# A nanobody against an aminoglycoside phosphotransferase domain-containing protein

The starting design is a 117-residue nanobody, modelled against a mostly helical site on an aminoglycoside phosphotransferase domain-containing protein from Bacillus sp. KH172YL63.

Target sequence: MPVPIVHQVKEVDRYAVMVLDWVDGKTVVQHLLERPGDAHVIGGEFGEMQAALHRLPLNFEPSGEGDWLTAETPAEKELFIHLNTGDRSYLHLDYHPLNVMLSERGIIDWTNFALGDYRFDLARTLSILEIHGGQYFSEEVLHSFITGWKEGYKSKRGSIGKLTSYIAWAGERMKRDLGDSMDKEVEARIDDWVHKQRGEGF

Starting design: QVQLQESGGGLVQAGGSLRLSCAASGSIAGFKLLGWYRQAPGKQRELVAVIYDTTGDYADSVKGRFTISRDNAKNTVYLQMDSLRPEDTAVYYCNANKNGSFYKAYWGQGTQVTVSS

Predicted complex (target, then binder):
């Protein structure tokens, strides 16, 4: 029964490309829907896996040409003055329940891959879950999952640096990722989320 | 932008069968996650069945009674519902995730299923 294995990371046509095997297994989405009472435990495993990714020794040197983190809008450039100040880690930048299976090699869809401060990945994951998670999960399940995620991540990483500016970045980056698909209602939801998060910690 | 339209709902006696269809306005061949969800009045939306790529899975309450399938040539997802019970009464929605994206998912408008005792 094959699972995704990260065989290597290499650059193809200005993109970092992960070489993976196909995986036959259940995503975190499937687990949460089948056993919602385990949401906190499932979140813990999800968080531990993300922390393990961020702790991997770096052995890849990208070309330095544009990646998913590259600031392109004036708002992103202003935010970047204060970002990316920690040690570099492997970043998934699309780490959410649909791209993760609870297995040793169950992280898929590395299209957004980059190297940078681990807080980019945390803020990105938080934005996806809190802005869009209600499409799949009840408020109770989602809250339990997010709480478990934070606890599981910290159990493997220890203390977390400030996320405030990374949260603002995640909002702006999501707007650009949505592009022409974003309307004023979606934009307002992103802005409201960013505003609300400035008063809350990880 | 993909639009999804459910059909096949209606009123049925307990023990009966219905087949729901979800027609997409575009190709579904590239969608990794397709599914059926339901919401009864005053309750939270819950998963009924999901097909991830080619592998189907089901909520425990419907296992053995419901079957999800897809027909990429017709751009349609189906839910075959057998041995229906009054507790299956709900609005049924289909959902499709474009290219595995968590937040670029599309939802249909829903179709009512009512199971009388």

All structures and binding effects here are computed predictions rather than measurements. Residues are numbered sequentially along each chain, not by an antibody scheme.

In the binder's CDR3 loop, F102 lies against target H96, P97, L98, I128, H132, G133 and Y136. Its neighbour Y103 hydrogen-bonds to target R124 and D177, and binder K104 forms a salt bridge with that same aspartate. From the other loops, binder L33 meets target L98 and binder Y52 meets target T27, while the framework adds contacts around target Q135.

Each trial alters the template, meaning the best design so far.

## CDR2 and the middle of CDR3

In terms of predicted binding, T55V is neither a gain nor a loss relative to the template. This CDR2 threonine only grazes target D24, and valine, which trades the hydroxyl for a methyl, finds no lasting partner. Little seems to be at stake here in this pose, and T55 stays.

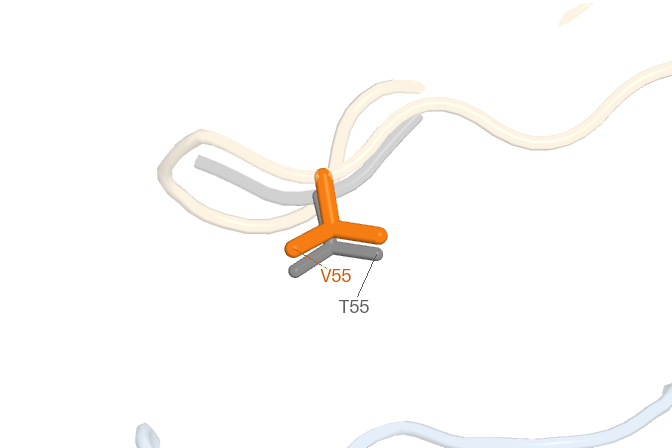
T55V with the old binder laid onto the new pose, the old side chain gray and the new one orange; target residues, blue in the close-ups, are too distant to appear here. The close-ups each come from a single predicted structure, whose polar contacts are dashed; some don't hold up in repeat predictions, and the text doesn't count them.

With G100Y applied, binding is predicted to be maintained. The CDR3 glycine brushes target H96, L98 and N99, whereas the tyrosine rests against target D109 and hydrogen-bonds to H96 through its own backbone. There appears to be room for a large side chain, but the added contacts bring no clear benefit, and the template is unchanged.

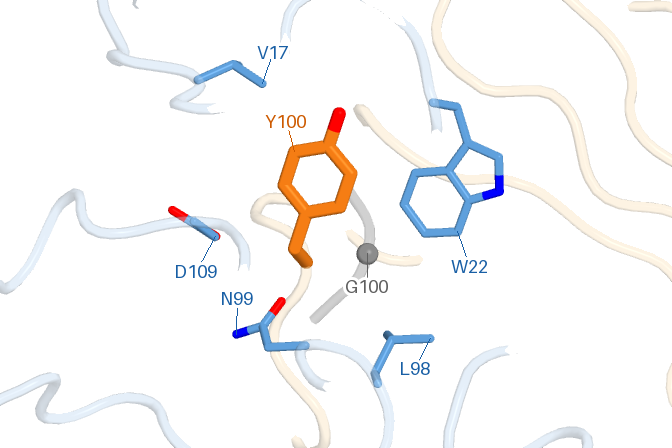
G100Y with target V17, W22, L98, N99 and D109.

Given S101V, the binder is expected to bind less readily. The serine makes only glancing contact with target L98 and Y136, yet with valine no reliable pose emerges. Those light contacts do not explain the loss, though a bulkier, nonpolar residue may disturb the shape of CDR3.

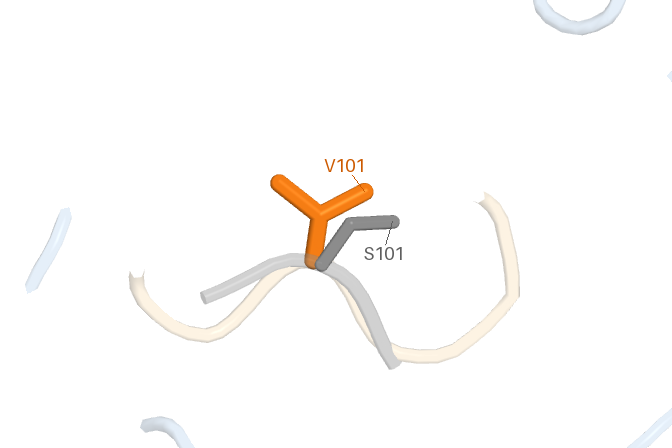
S101V, with no target residue near enough to be drawn.

The binder is next altered by G100D+Y103E, and its modelled grip loosens. Besides making its hydrogen bonds, Y103 lays its ring among target R124, I128, H132, M174 and L178. The variant cannot be placed with confidence. Glutamate would remove the ring and bring negative charge near target D177, but the aspartate at binder position 100 may share the blame.

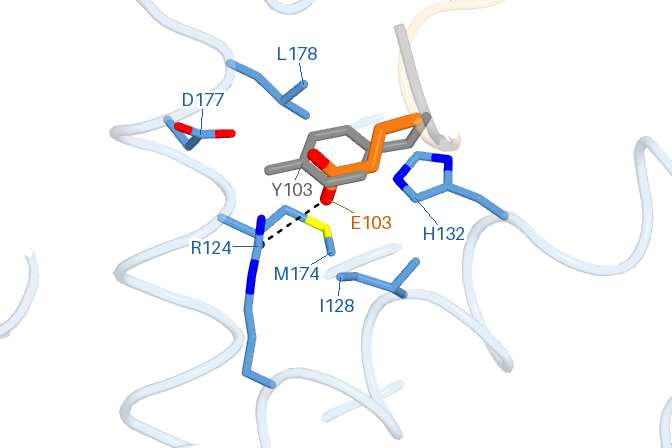
Y103E with target R124, I128, H132, M174, D177 and L178.

With the template as the baseline, S101W lowers predicted affinity. As with valine, serine's light touch on target L98 and Y136 gives way to an uncertain pose. Two quite different hydrophobic replacements now fare worse, suggesting that the loop needs something small or polar here.

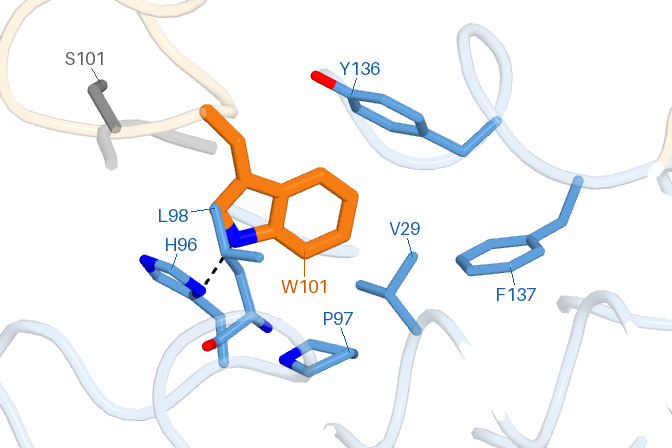
S101W with target V29, H96, P97, L98, Y136 and F137.

For computed binding, Y103R is a step backward from the template. Arginine could in principle pair with target D177, but tyrosine also bonds to the positively charged target R124 and fits against nonpolar side chains. A cation may suit that mixed environment poorly, although there is no dependable pose to confirm it. The starting design remains the template.

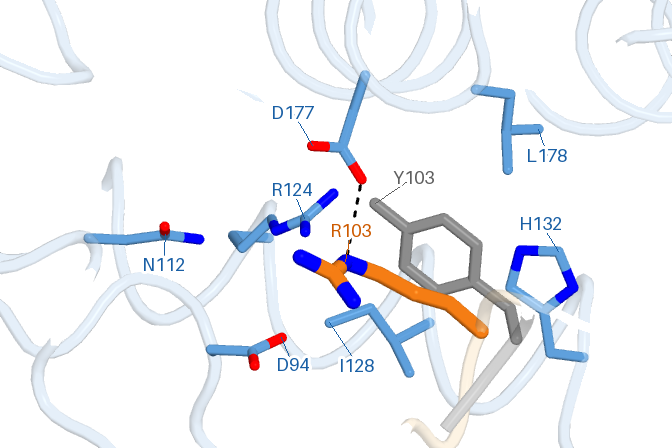
Y103R with target D94, R124, I128, H132 and D177.

## Around target H96 and L98

With G56A+G100N applied, predicted binding is enhanced. Position 56 in CDR2 has no stable target contact as either glycine or alanine. In CDR3, N100 replaces glycine's faint contacts with a hydrogen bond from its backbone to target H96.

It is tempting to credit that bond, but G100Y makes it too, without a gain. Replacing two flexible glycines may instead steady the loops, and the trial cannot separate their effects. Both changes enter the template.

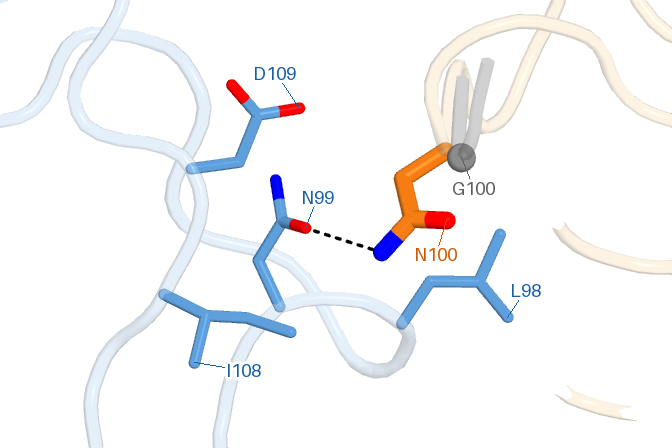
G100N with target L98, N99, I108 and D109.

Carrying L33D+A59E, the binder is predicted to engage the target less readily. In the current template, neither binder L33 in CDR1 nor A59 in CDR2 holds a steady contact, and their acidic replacements make none either. However, the pose shifts, and binder Y52 no longer rests on target T27. The harm may therefore be indirect, through how the nanobody sits. Neither change is kept.

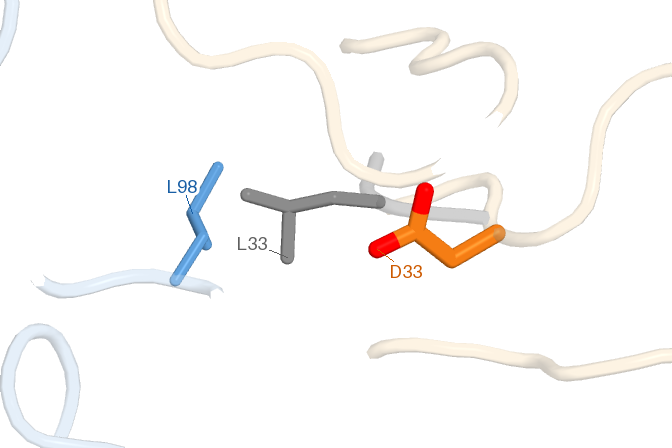
Binder L33D beside target L98.

The change N97P tightens the binder's modelled grip. The CDR3 asparagine hydrogen-bonds to target Y136, and proline gives up that bond to sit against target L98. Its nonpolar ring suits a leucine neighbour, and its restricted backbone may help hold the loop in a binding shape. N97P joins G56A and G100N in the template.

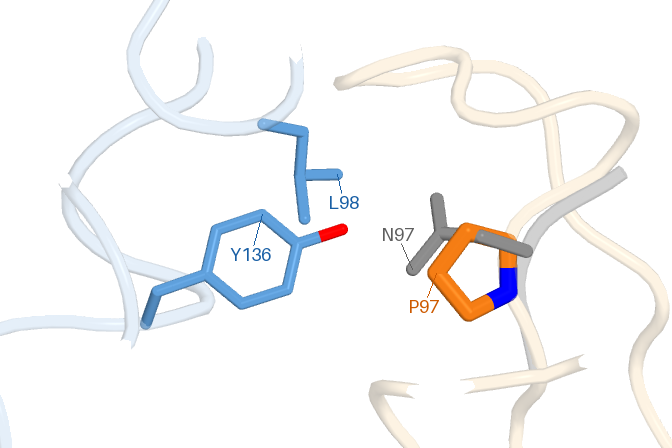
Binder N97P with target L98 and Y136.

## The tyrosines of CDR2 and CDR3

Against this new baseline, Y52L+Y103R sharply lowers predicted affinity. In the template, binder Y52 hydrogen-bonds to target T27 and lies along T27, V29 and Q30, while Y103 still bridges target R124 and D177. With both replaced, no trustworthy pose is found. Removing a ring and a hydroxyl from two separate patches probably weakens both, but each change's share is unknown.

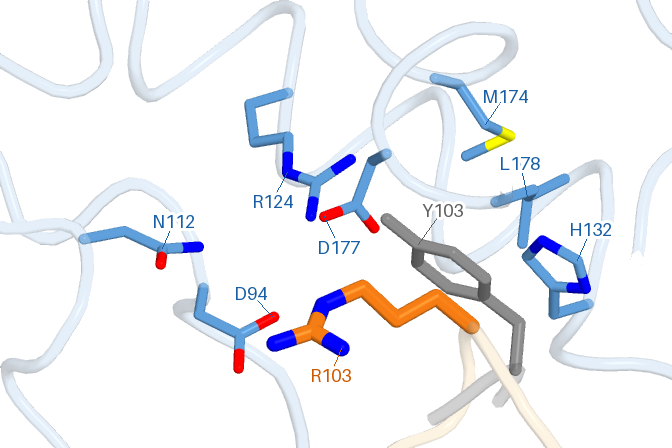
Y103R, from Y52L+Y103R, with target D94, R124, H132, M174 and D177.

In terms of expected binding, Y52E is a step back from the template. Glutamate keeps a hydrogen bond to target T27, adds one to the backbone of Q30 and still leans on that residue. What disappears is the packing against target T27 and V29. This suggests that the tyrosine's broad ring offers something an extra polar bond cannot replace.

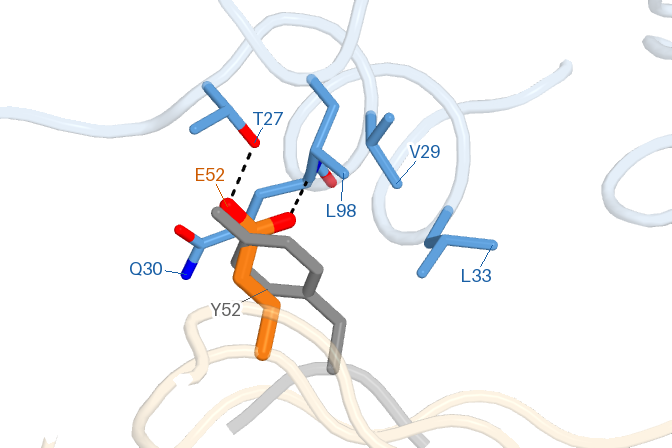
Y52E with target T27, V29, Q30, L33 and L98.

With Y103R applied alone to the current template, predicted binding is greatly reduced. This time there is a pose to inspect. Arginine forms salt bridges with target D94 and D177 and stays against R124, I128, H132 and M174. Its binder neighbours even gain contacts: N100 with target L98, F102 with target F137, and K104 with the backbone of target D177.

However, the hydrogen bond to target R124 gives way to two positive charges close together, and the packing on D177 and L178 is lost. Those costs apparently outweigh the new salt bridges, so a longer list of contacts need not mean a better design.

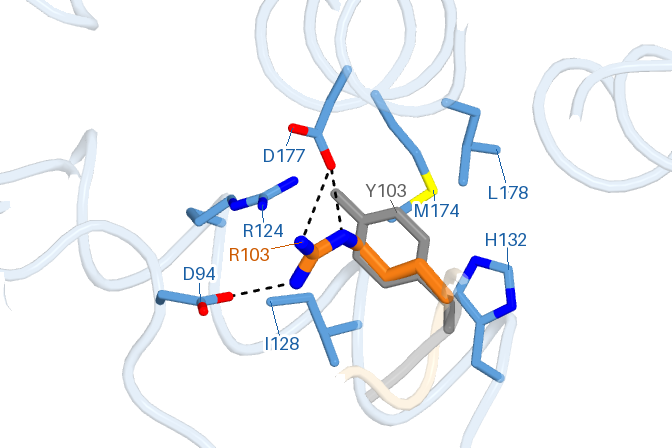
Y103R with target D94, R124, M174, D177 and L178.

Given D53K+Y103L, the binder is expected to bind far less readily. Binder D53 in CDR2 only skims target Q30, whereas Y103 is extensively engaged, and the variant has no convincing pose. Leucine is hydrophobic but cannot make tyrosine's side-chain bonds to target R124 and D177. That is a plausible cause, though the charge reversal at position 53 may also contribute. The template keeps D53 and both tyrosines.

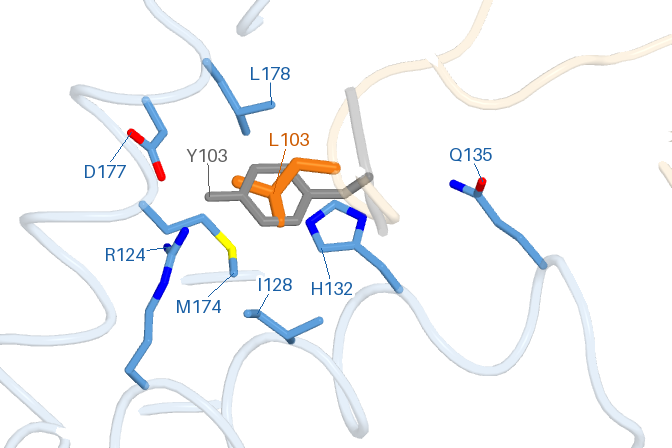
Y103L with target R124, I128, H132, M174, D177 and L178.

## Between target H96 and Y136

The binder is altered by K32R+F102T, and its computed grip becomes much looser. In CDR1, K32 has a salt bridge with target D24, while arginine, despite its matching charge, merely brushes target T27, Q30 and M101.

In CDR3, threonine still reaches target H96, I128 and Y136, but loses phenylalanine's contacts with target P97, L98 and H132, along with its backbone hydrogen bond to Y136. Binder Y103 also slips off target I128. A small polar residue probably underfills this site, but the lost salt bridge could matter too. Both changes are dropped.

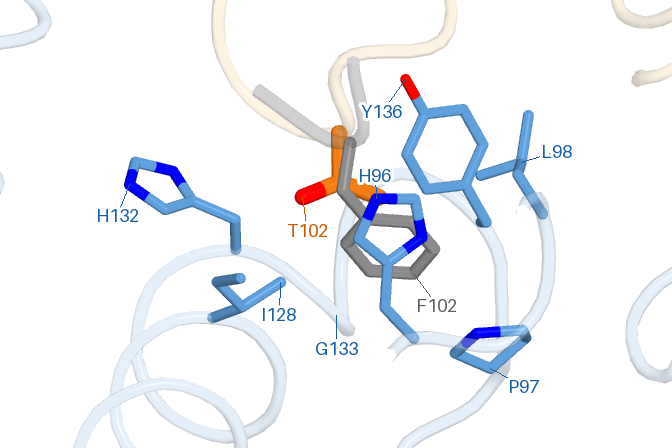
F102T with target H96, P97, L98, I128, H132 and Y136.

With the template as the baseline, F102M+A105S raises predicted affinity. Methionine loses the ring's contact with target H132 but keeps those with target H96, P97, L98, I128 and Y136, as well as the backbone hydrogen bond. Binder A105 has no steady partner, while serine lightly touches target Q135 and Y136.

A flexible hydrophobic chain may fit the site more comfortably, or serine may suit its polar edge. The contacts do not settle which matters, and both changes are kept.

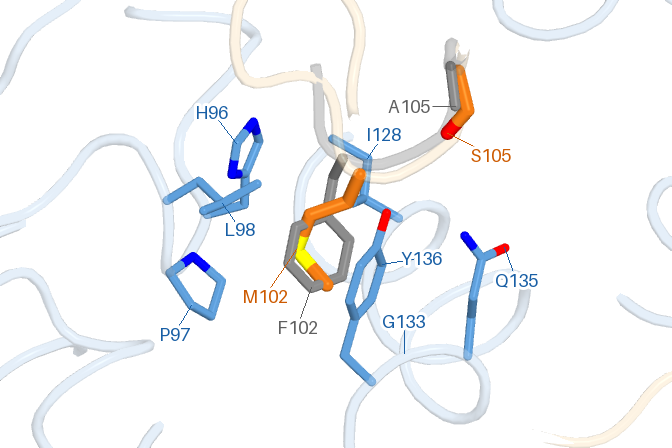
F102M+A105S with target H96, P97, L98, I128, Q135 and Y136.

## The whole interface

The best design overall carries G56A+N97P+G100N+F102M+A105S. It is predicted to bind far better than the starting design, with moderate confidence in the modelled interface.

Final design: QVQLQESGGGLVQAGGSLRLSCAASGSIAGFKLLGWYRQAPGKQRELVAVIYDTTADYADSVKGRFTISRDNAKNTVYLQMDSLRPEDTAVYYCNAPKNNSMYKSYWGQGTQVTVSS

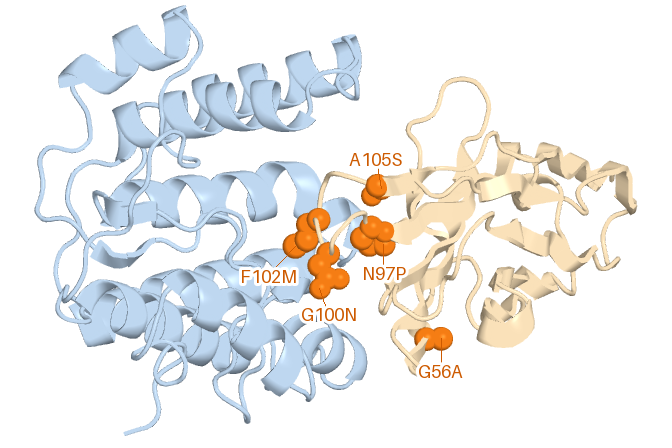
The final complex, with the target pale blue, the binder pale orange and the side chains that differ from the start as orange spheres.

The predictions favor an interface centred on CDR3. Binder position 103 is best served by tyrosine, whose ring lies among target I128, H132, M174 and L178 and which hydrogen-bonds to R124 and D177. Beside it, K104 pairs with target D177, and position 102 suits a sizeable hydrophobic residue, with methionine doing best when accompanied by S105. Proline is favored at binder position 97, against target L98, as is the pair A56 and N100 in place of glycines.

A second patch favors tyrosine at binder position 52, spanning target T27, V29 and Q30. In the final model it is supported by binder L33 against target V29, L98 and Y136, V50 against target L33, T55 against target E34, and framework Y37 against target Q135.

The predictions argue against larger hydrophobic residues at binder position 101, glutamate at 52 and, above all, arginine at 103, next to target R124. Combinations that put acids at binder positions 33 and 59, or shrink 102 while losing the K32 salt bridge, also fare poorly. In these models, the target tends to reward well-fitted nonpolar surface and suitably placed hydrogen bonds over added charge.